Side-chain swaps in a minibinder for a fatty acid metabolism regulator

Our target is the bacterial fatty acid metabolism regulator protein: MDRSYILKAQSPAALAEEYIVRSIWDNKFPAGTDLPAERELADRIGVTRTTLREVLQRLARDGWLHIQHGKPTRVNDVWETAGPNIISTIIKLDKSYLPVIIANVVSLRTRMAESYIPEAVKLNPEECVQYFAQLDSLQDSAEAFAKFDYTLFRQFTFSANKPVYALILNSFKGMYHQVASIFFADPVCRQLTLAFYRELLKACVEKDAEKAANAMAQNRQSSSEIWGKLLQSIPENFGELK

We start from this minibinder: PLIPLLRFFARMYRKYRREYRRVERLYEATTDGLRAEELKAALYRLKRRMKMVKLAVRSAEQEELESQ

Structure prediction before any mutation:
């Protein structure tokens, strides 16, 4: 039987990771306490100690755990120790967080861009014009708009001399595409966004940072109103992107 | 006037508060240790959901005030 289209069963490492993360999330391994000893935990989960050690190292890197030389591994409060890298895991643990997370991510992206896009136009307007080179060939689909939007907003960070902002956007790349695809599924939203891109391009051509700032503010207001409606109908398969 | 996002998060908060109260009554009534532990975990998750949504309500209220 060909299994190419069948979802793979979880590996031992994936099972161990899920068990530990869900146990932390459900307060079975409370923040500020120690995990059980590695031997006991490996036996409980049904994995080798080598597999468990790999999982613990990954979870520590991601902020769930603190590995201590010569001491038991400590459970962290992820809100004190983790970065945005764990957002996809939180969604898998409890999809009820989706509306809040999406609202905050959209707000973060939009407020950052309100700061750096006008600065980019002020500092490097000719470079910014080039970011719209493919606008006239942009396909009228959610996927094409999501990809174009991500690339455009990321390119502006460099024209604003804010490369750390690009790193922040990189950390959201997968979620950005999923969230933008929800927004761009509606052709009205694609038309509104085209108008916004054209106003922003005009600001770049005219070297007018104030016009860019006004375009950003209008886009934020329009988008905020639309998101208030969209968050009520988030697709059930969100976060299952291939 | 409240924006749609604020109304949506307020409804979410009330929904989770009602569910929390329902599960809390079940927890107080149960004598089965395994069921008690499951209900305790559910209460913990619901309380965390309520806290997160309450912050979202406050954030939406702050943005409304700033837009005036």
């Amino acid at each position: 039987m060909d299994r190419s289209y069948i979802l793979k069963a979880q590996s031992p490492a994936a099972l161990a990771e899920e068990y530990i993360v869900r146990s932390i999330w459900d307060n079975k391994f409370p923040a500020g306490t120690d995990l059980p000893a590695e031997r006991e935990l490996a036996d409980r989960i049904g994995v080798t100690r080598t597999t468990l050690r790999e999982v613990l190292q990954r979870l520590a890197r991601d902020g769930w755990l603190h590995i201590q030389h010569g001491k038991p591994t400590r459970v962290n409060d992820v809100w004190e120790t983790a970065g945005p890298n764990i957002i996809s895991t939180i969604i898998k643990l409890d999809k009820s967080y989706l509306p809040v997370i999406i609202a905050n991510v959209v707000s973060l992206r939009t407020r950052m861009a309100e700061s750096y896009i006008p600065e980019a136009v002020k500092l490097n307007p000719e470079e910014c014009v080039q970011y719209f080179a493919q606008l006239d060939s942009l396909q009228d689909s959610a996927e094409a708009f999501a990809k174009f939007d991500y690339t455009l907003f990321r390119q502006f960070t460099f024209s604003a001399n804010k490369p750390v902002y690009a790193l922040i956007l990189n950390s959201f790349k997968g979620m950005y595409h999923q969230v933008a695809s929800i927004f761009f599924a509606d052709p009205v939203c694609r038309q509104l966004t085209l108008a916004f891109y054209r106003e922003l391009l005009k600001a770049c051509v005219e070297k007018d940072a104030e016009k860019a700032a006004n375009a950003m503010a209008q886009n934020r207001q329009s988008s905020s109103e639309i998101w208030g409606k969209l968050l009520q109908s988030i697709p059930e398969n969100f976060g299952e992107l291939k | 006037p409240l924006i749609p996002l604020l109304r949506f998060f307020a409804r979410m908060y009330r929904k989770y508060r009602r569910e929390y109260r329902r599960v809390e009554r079940l927890y107080e009534a149960t004598t089965d240790g395994l069921r008690a532990e499951e209900l305790k975990a559910a209460l913990y998750r619901l309380k965390r959901r309520m806290k997160m949504v309450k912050l979202a309500v406050r954030s939406a209220e702050q943005e409304e005030l700033e837009s005036q």

Every structure and outcome here is a model's prediction, not an experimental measurement.

1. We begin by swapping binder Tyr44 to Phe, in helix 2, which confers no real change in predicted binding. The tyrosine rests against target Asp26 and Asn27; phenylalanine keeps both and adds Trp25. The hydroxyl seems dispensable, and the starting sequence remains our working design.

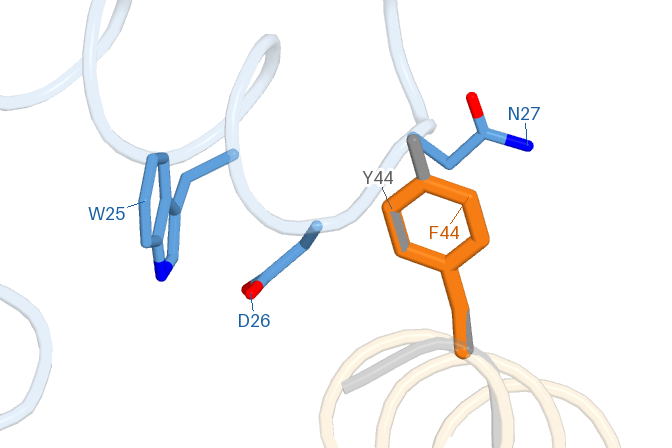
Tyr44 to Phe, with the old side chain gray, the new one orange, and target Trp25, Asp26 and Asn27 blue. In every panel, a dashed line is a polar contact in that particular model; the text counts only contacts that most of the models share.

2. It would seem that Leu2 to Tyr, in helix 1, leaves predicted affinity higher. The leucine has no steady partner, whereas tyrosine lies against target Ser224 and hydrogen-bonds to Arg220, plausibly thanks to its longer reach and polar tip. Binder Glu63 also gains a salt bridge to target Arg111. We carry Tyr2 forward.

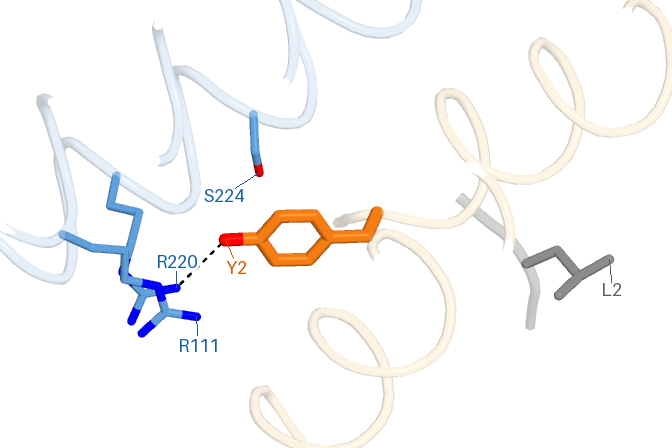
Leu2 to Tyr, with the old binder laid onto the new pose, near target Arg111, Arg220 and Ser224.

3. When Phe9 to Leu and Tyr16 to His are modeled together in helix 1, the complex is greatly destabilized. Beforehand, Phe9 nestles against target Pro99, Val100, Ala103 and Leu231, while Tyr16 just grazes target Ser96. Afterward, the binder cannot be placed reliably. Taking a ring off that hydrophobic patch is a plausible cause, but this step cannot separate the swaps. We keep neither.

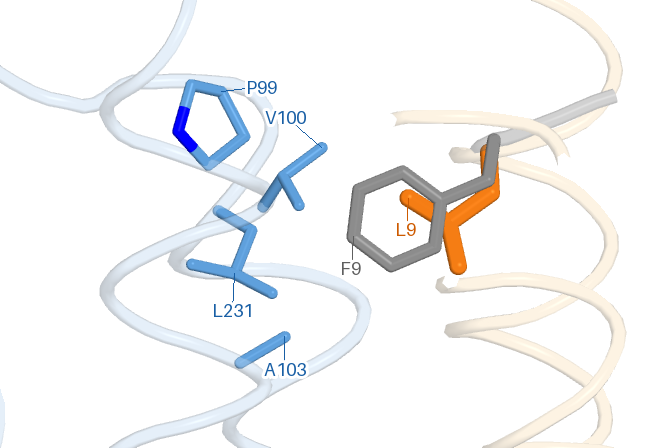
Phe9 to Leu, with target Pro99, Val100, Ala103 and Leu231.

4. Per the model, Val53 to Arg, in helix 2, probably does not alter affinity. Valine only brushes target Val100; arginine leans on it and hydrogen-bonds to the side chain and backbone of target Ser96. Binder Ala41 gains a contact, but binder Pro1, Met12 and Arg49 lose packing, so the changes may cancel. Val53 stays.

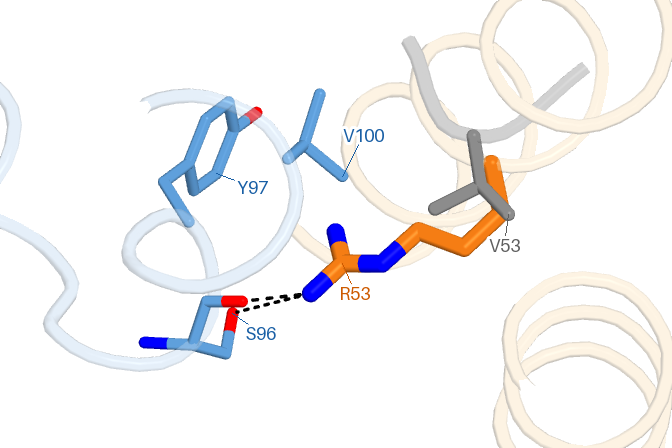
Val53 to Arg, with target Ser96, Tyr97 and Val100.

5. Judged against the working design, Arg48 to Asn, in helix 2, confers greatly improved predicted binding. Arginine lies against target Trp25 and hydrogen-bonds to its backbone and to Tyr97, while asparagine scarcely reaches Tyr97. However, binder Ala41 now meets target Asp26, and binder Arg45 meets target Trp25. Perhaps the shorter side chain lets its neighbors settle in. We adopt Asn48.

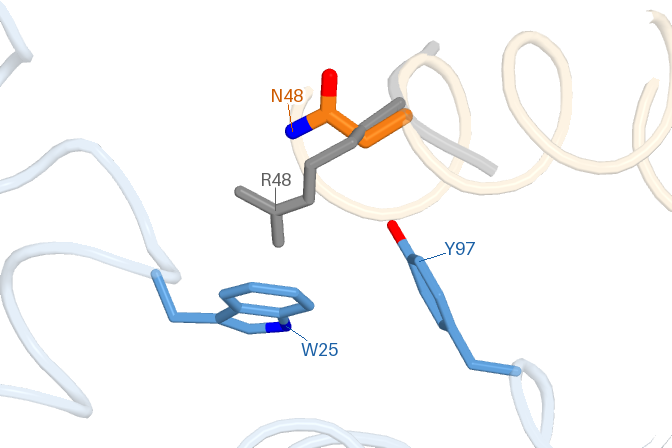
Arg48 to Asn, with target Trp25 and Tyr97.

6. On this background, Tyr44 to Phe would seem to leave predicted affinity where it was. Either ring covers target Trp25, Asp26 and Asn27, again suggesting that the hydroxyl adds little. The working design retains tyrosine.

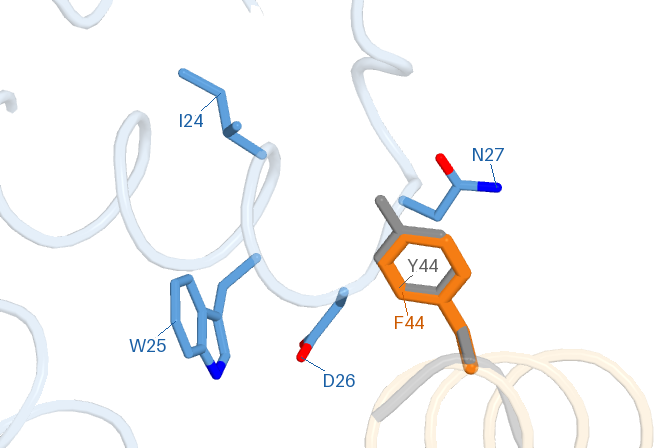
Tyr44 to Phe, with target Ile24, Trp25, Asp26 and Asn27.

7. When Ala42 to Ser is modeled alongside Tyr44 to Phe, the complex is essentially unaffected. Position 42, also in helix 2, has no lasting target contact with either side chain, and the ring at 44 keeps its partners. Neither swap goes forward.

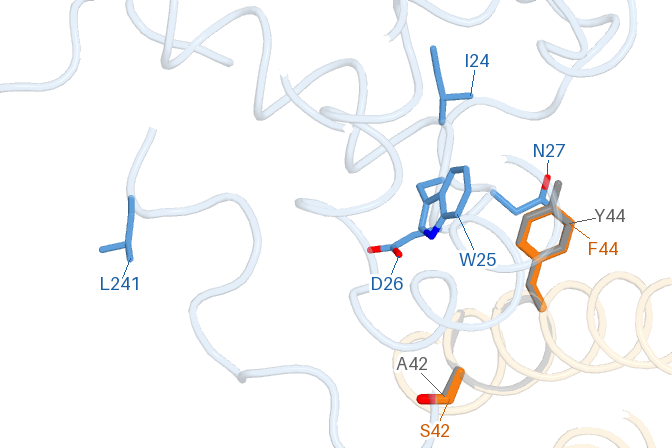
Tyr44 to Phe and Ala42 to Ser, with target Ile24, Trp25, Asp26, Asn27 and Leu241.

8. Per the model, pairing Glu19 to Leu in helix 1 with Arg49 to Ile in helix 2 probably lowers affinity. Position 19 makes no steady contact either way. Arg49 forms a salt bridge with target Asp94, hydrogen-bonds to Ser96 and lies along Ser96 and Tyr97. Isoleucine holds only Tyr97, through packing and a hydrogen bond from its own backbone. The bridge from binder Glu63 to target Arg111 also goes. Lost charge pairing is a likely explanation, though neither swap is tested alone, and we set both aside.

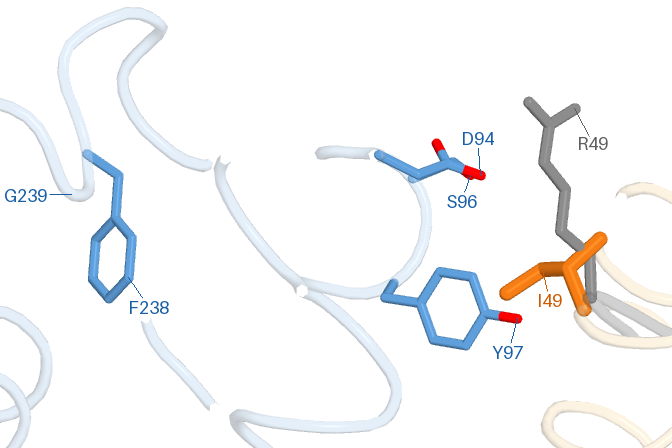
Arg49 to Ile, with target residues including Asp94, Ser96 and Tyr97.

9. Judged against the working design, Phe9 to Leu by itself confers sharply diminished predicted binding. Where the ring spans target Pro99, Val100, Ala103 and Leu231, leucine merely skims Val100. Binder Pro1, Tyr2 and Leu5 lose contacts too, although Arg11 gains a hydrogen bond. Leucine is hydrophobic, but apparently lacks the breadth this patch needs, which could also account for step 3. We keep Phe9.

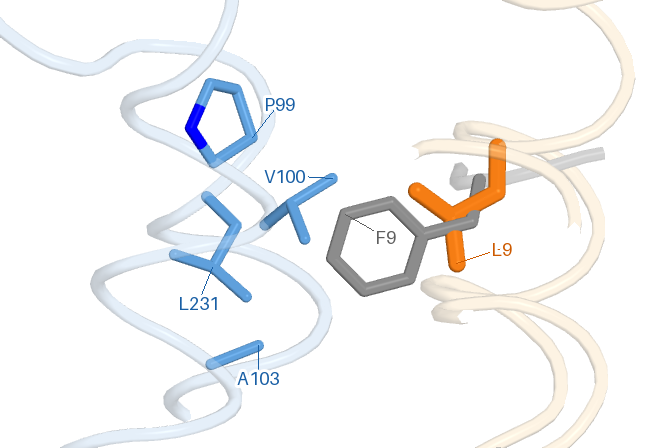
Phe9 to Leu, beside target Pro99, Val100, Ala103 and Leu231.

10. It would seem that Val53 to Asn leaves computed affinity higher. Both side chains make only glancing contact with target Val100, and binder Met12, Arg49 and Met52 each lose some packing. The contacts do not explain this gain. Asn53 joins the working design.

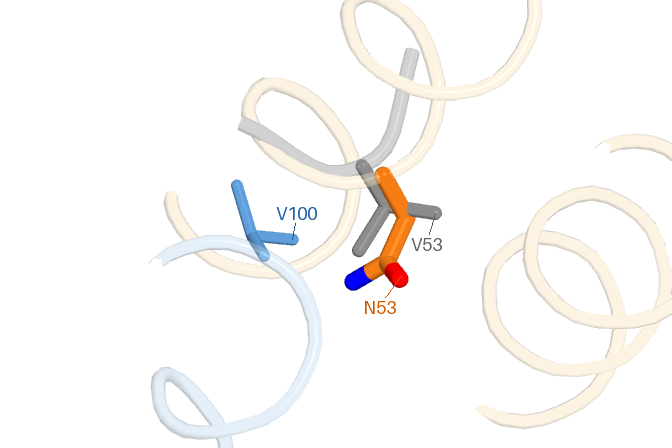
Val53 to Asn, with target Val100.

11. When Arg45 to Met is modeled in helix 2, the complex is strongly destabilized. Arginine rests against target Trp25 and forms a salt bridge with Asp26; uncharged methionine does neither and only grazes target Asp94. Binder Ala41 and Tyr44 also lose their holds on Asp26 and Trp25, respectively. The charge pair probably anchors this stretch of helix, and Arg45 stays.

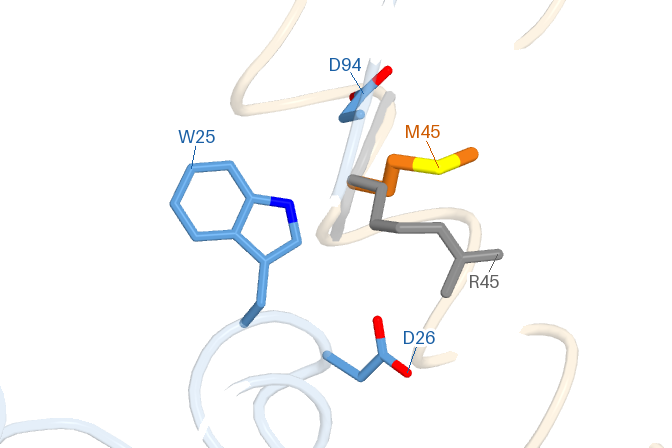
Arg45 to Met, with target Trp25, Asp26 and Asp94.

12. Per the model, Tyr44 to Asn probably lowers affinity. Asparagine hydrogen-bonds to the backbone of target Trp25 but gives up the ring's packing across Trp25, Asp26 and Asn27. The new bond appears to be poor compensation for that broad surface, so we keep tyrosine.

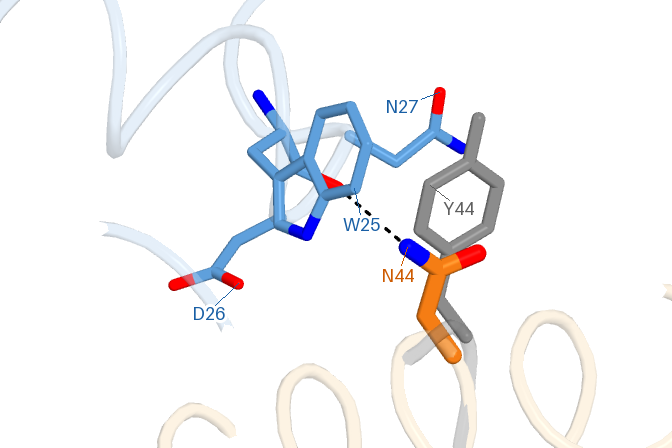
Tyr44 to Asn, with target Trp25, Asp26 and Asn27.

13. Compared with the working design, Tyr44 to Ala confers much weaker predicted binding. Its methyl group hardly reaches target Asp26 and Asn27, and Trp25 is lost. Alanine offers neither a ring's surface nor asparagine's hydrogen bond, which may explain the larger penalty. Tyr44 remains.

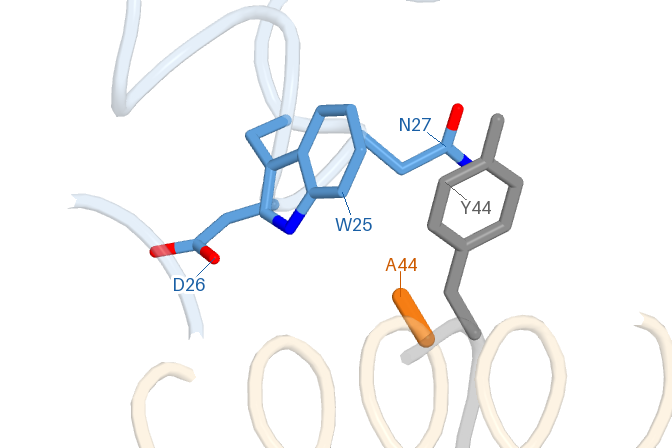
Tyr44 to Ala, with target Trp25, Asp26 and Asn27.

14. Phe8 to Leu, in helix 1, would seem to leave expected affinity where it was. Leucine keeps the ring's contacts with target Leu231 and Gln232 but lets go of Pro99, while binder Ala56 replaces Met52 against target Val100. Position 8 looks more forgiving than position 9. The working design is unchanged.

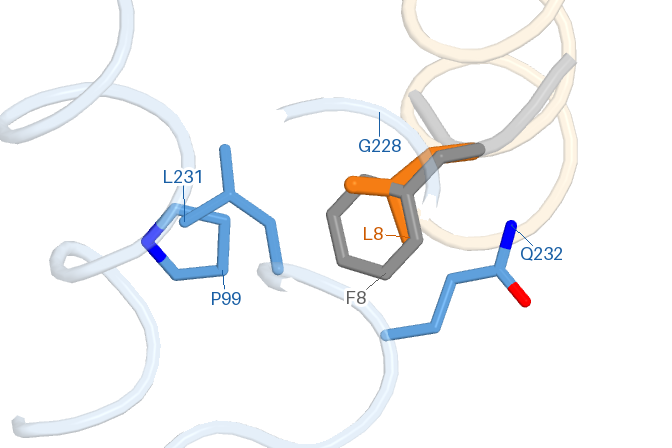
Phe8 to Leu, with target Pro99, Gly228, Leu231 and Gln232.

15. When Pro1 to Ser, at the binder's tip, and Leu5 to Gln, in helix 1, are modeled together, the complex is stabilized. Serine preserves proline's backbone hydrogen bonds to target Ser224 and Glu225, and trades packing against Gln221 for a backbone-to-backbone bond. Leu5 contacts target Ser224, Trp227 and Gly228; glutamine hydrogen-bonds to the Ser224 backbone and lies against Trp227 and Leu231. Elsewhere, binder Arg11, Ala56 and Glu63 gain contacts with target Gln232, Val100 and Ser107, respectively. Adding hydrogen bonds while retaining packing may suit this target helix, but we cannot credit either swap alone. Both go forward.

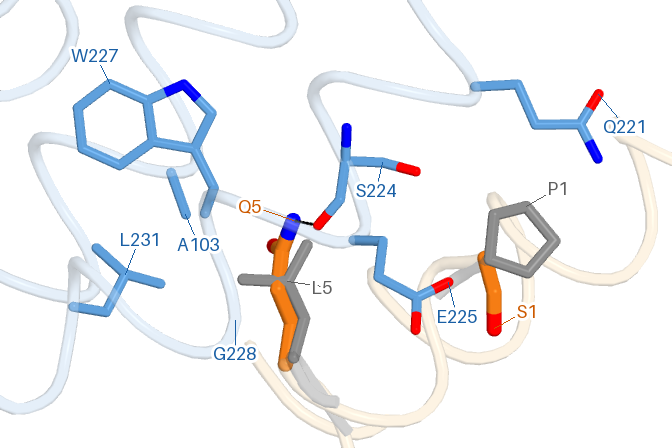
Pro1 to Ser and Leu5 to Gln, with target residues including Gln221, Ser224, Glu225, Trp227 and Leu231.

16. Per the model, Tyr16 to Phe probably does not alter affinity. Either ring only brushes target Ser96, so the hydroxyl seems to have little to do. We retain Tyr16.

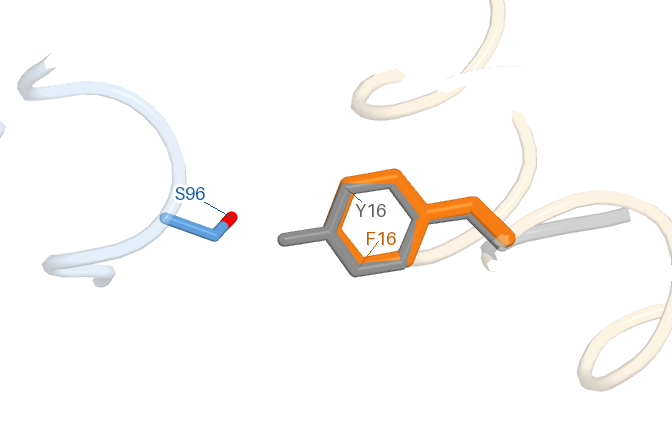
Tyr16 to Phe, with target Ser96.

17. Judged against the current working design, Phe8 to Leu confers no appreciable change in predicted binding. Leucine again holds target Leu231 and Gln232 without Pro99. Binder Phe9 slips off Leu231, while binder Arg45 gains packing against target Asp26. The smaller side chain seems adequate but offers no advantage, so Phe8 stays.

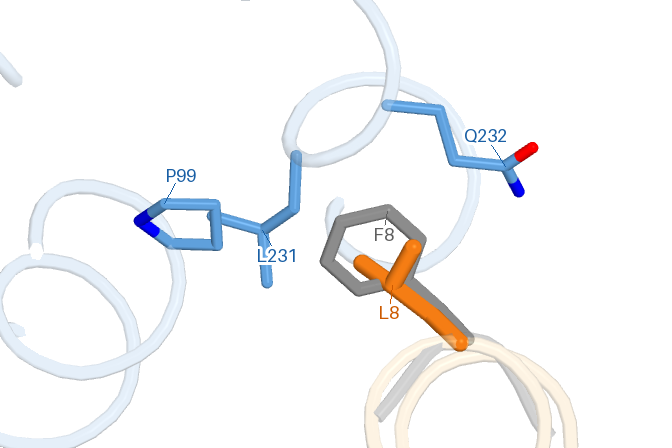
Phe8 to Leu, with target Pro99, Leu231 and Gln232.

The best design overall comes from step 15. It carries Ser1, Tyr2, Gln5, Asn48 and Asn53, has a confidently modeled interface, and is predicted to bind far better than the start: SYIPQLRFFARMYRKYRREYRRVERLYEATTDGLRAEELKAALYRLKNRMKMNKLAVRSAEQEELESQ

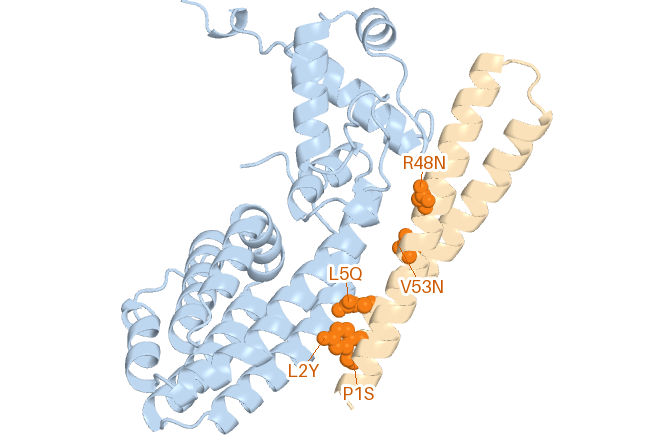
The whole final complex, with the target pale blue, the binder pale orange and the side chains that differ from the start as orange spheres.

So what does this target want from a binder? The predictions favor aromatic rings at binder position 9, over the hydrophobic patch around target Pro99 and Val100, and at position 44, where tyrosine or phenylalanine covers target Trp25 through Asn27. They favor arginine at 45, paired with target Asp26, and probably at 49, paired with target Asp94. Along the target helix around Ser224, they prefer tyrosine at binder position 2 and the combination of serine at 1 with glutamine at 5. Asparagine is favored at 48 and 53 despite scant direct contact, while position 8 accepts leucine and position 16 accepts phenylalanine. The predictions argue against shrinking the rings at 9 or 44, removing the charge at 45, or restoring the long arginine at 48, however attractive its hydrogen bonds look.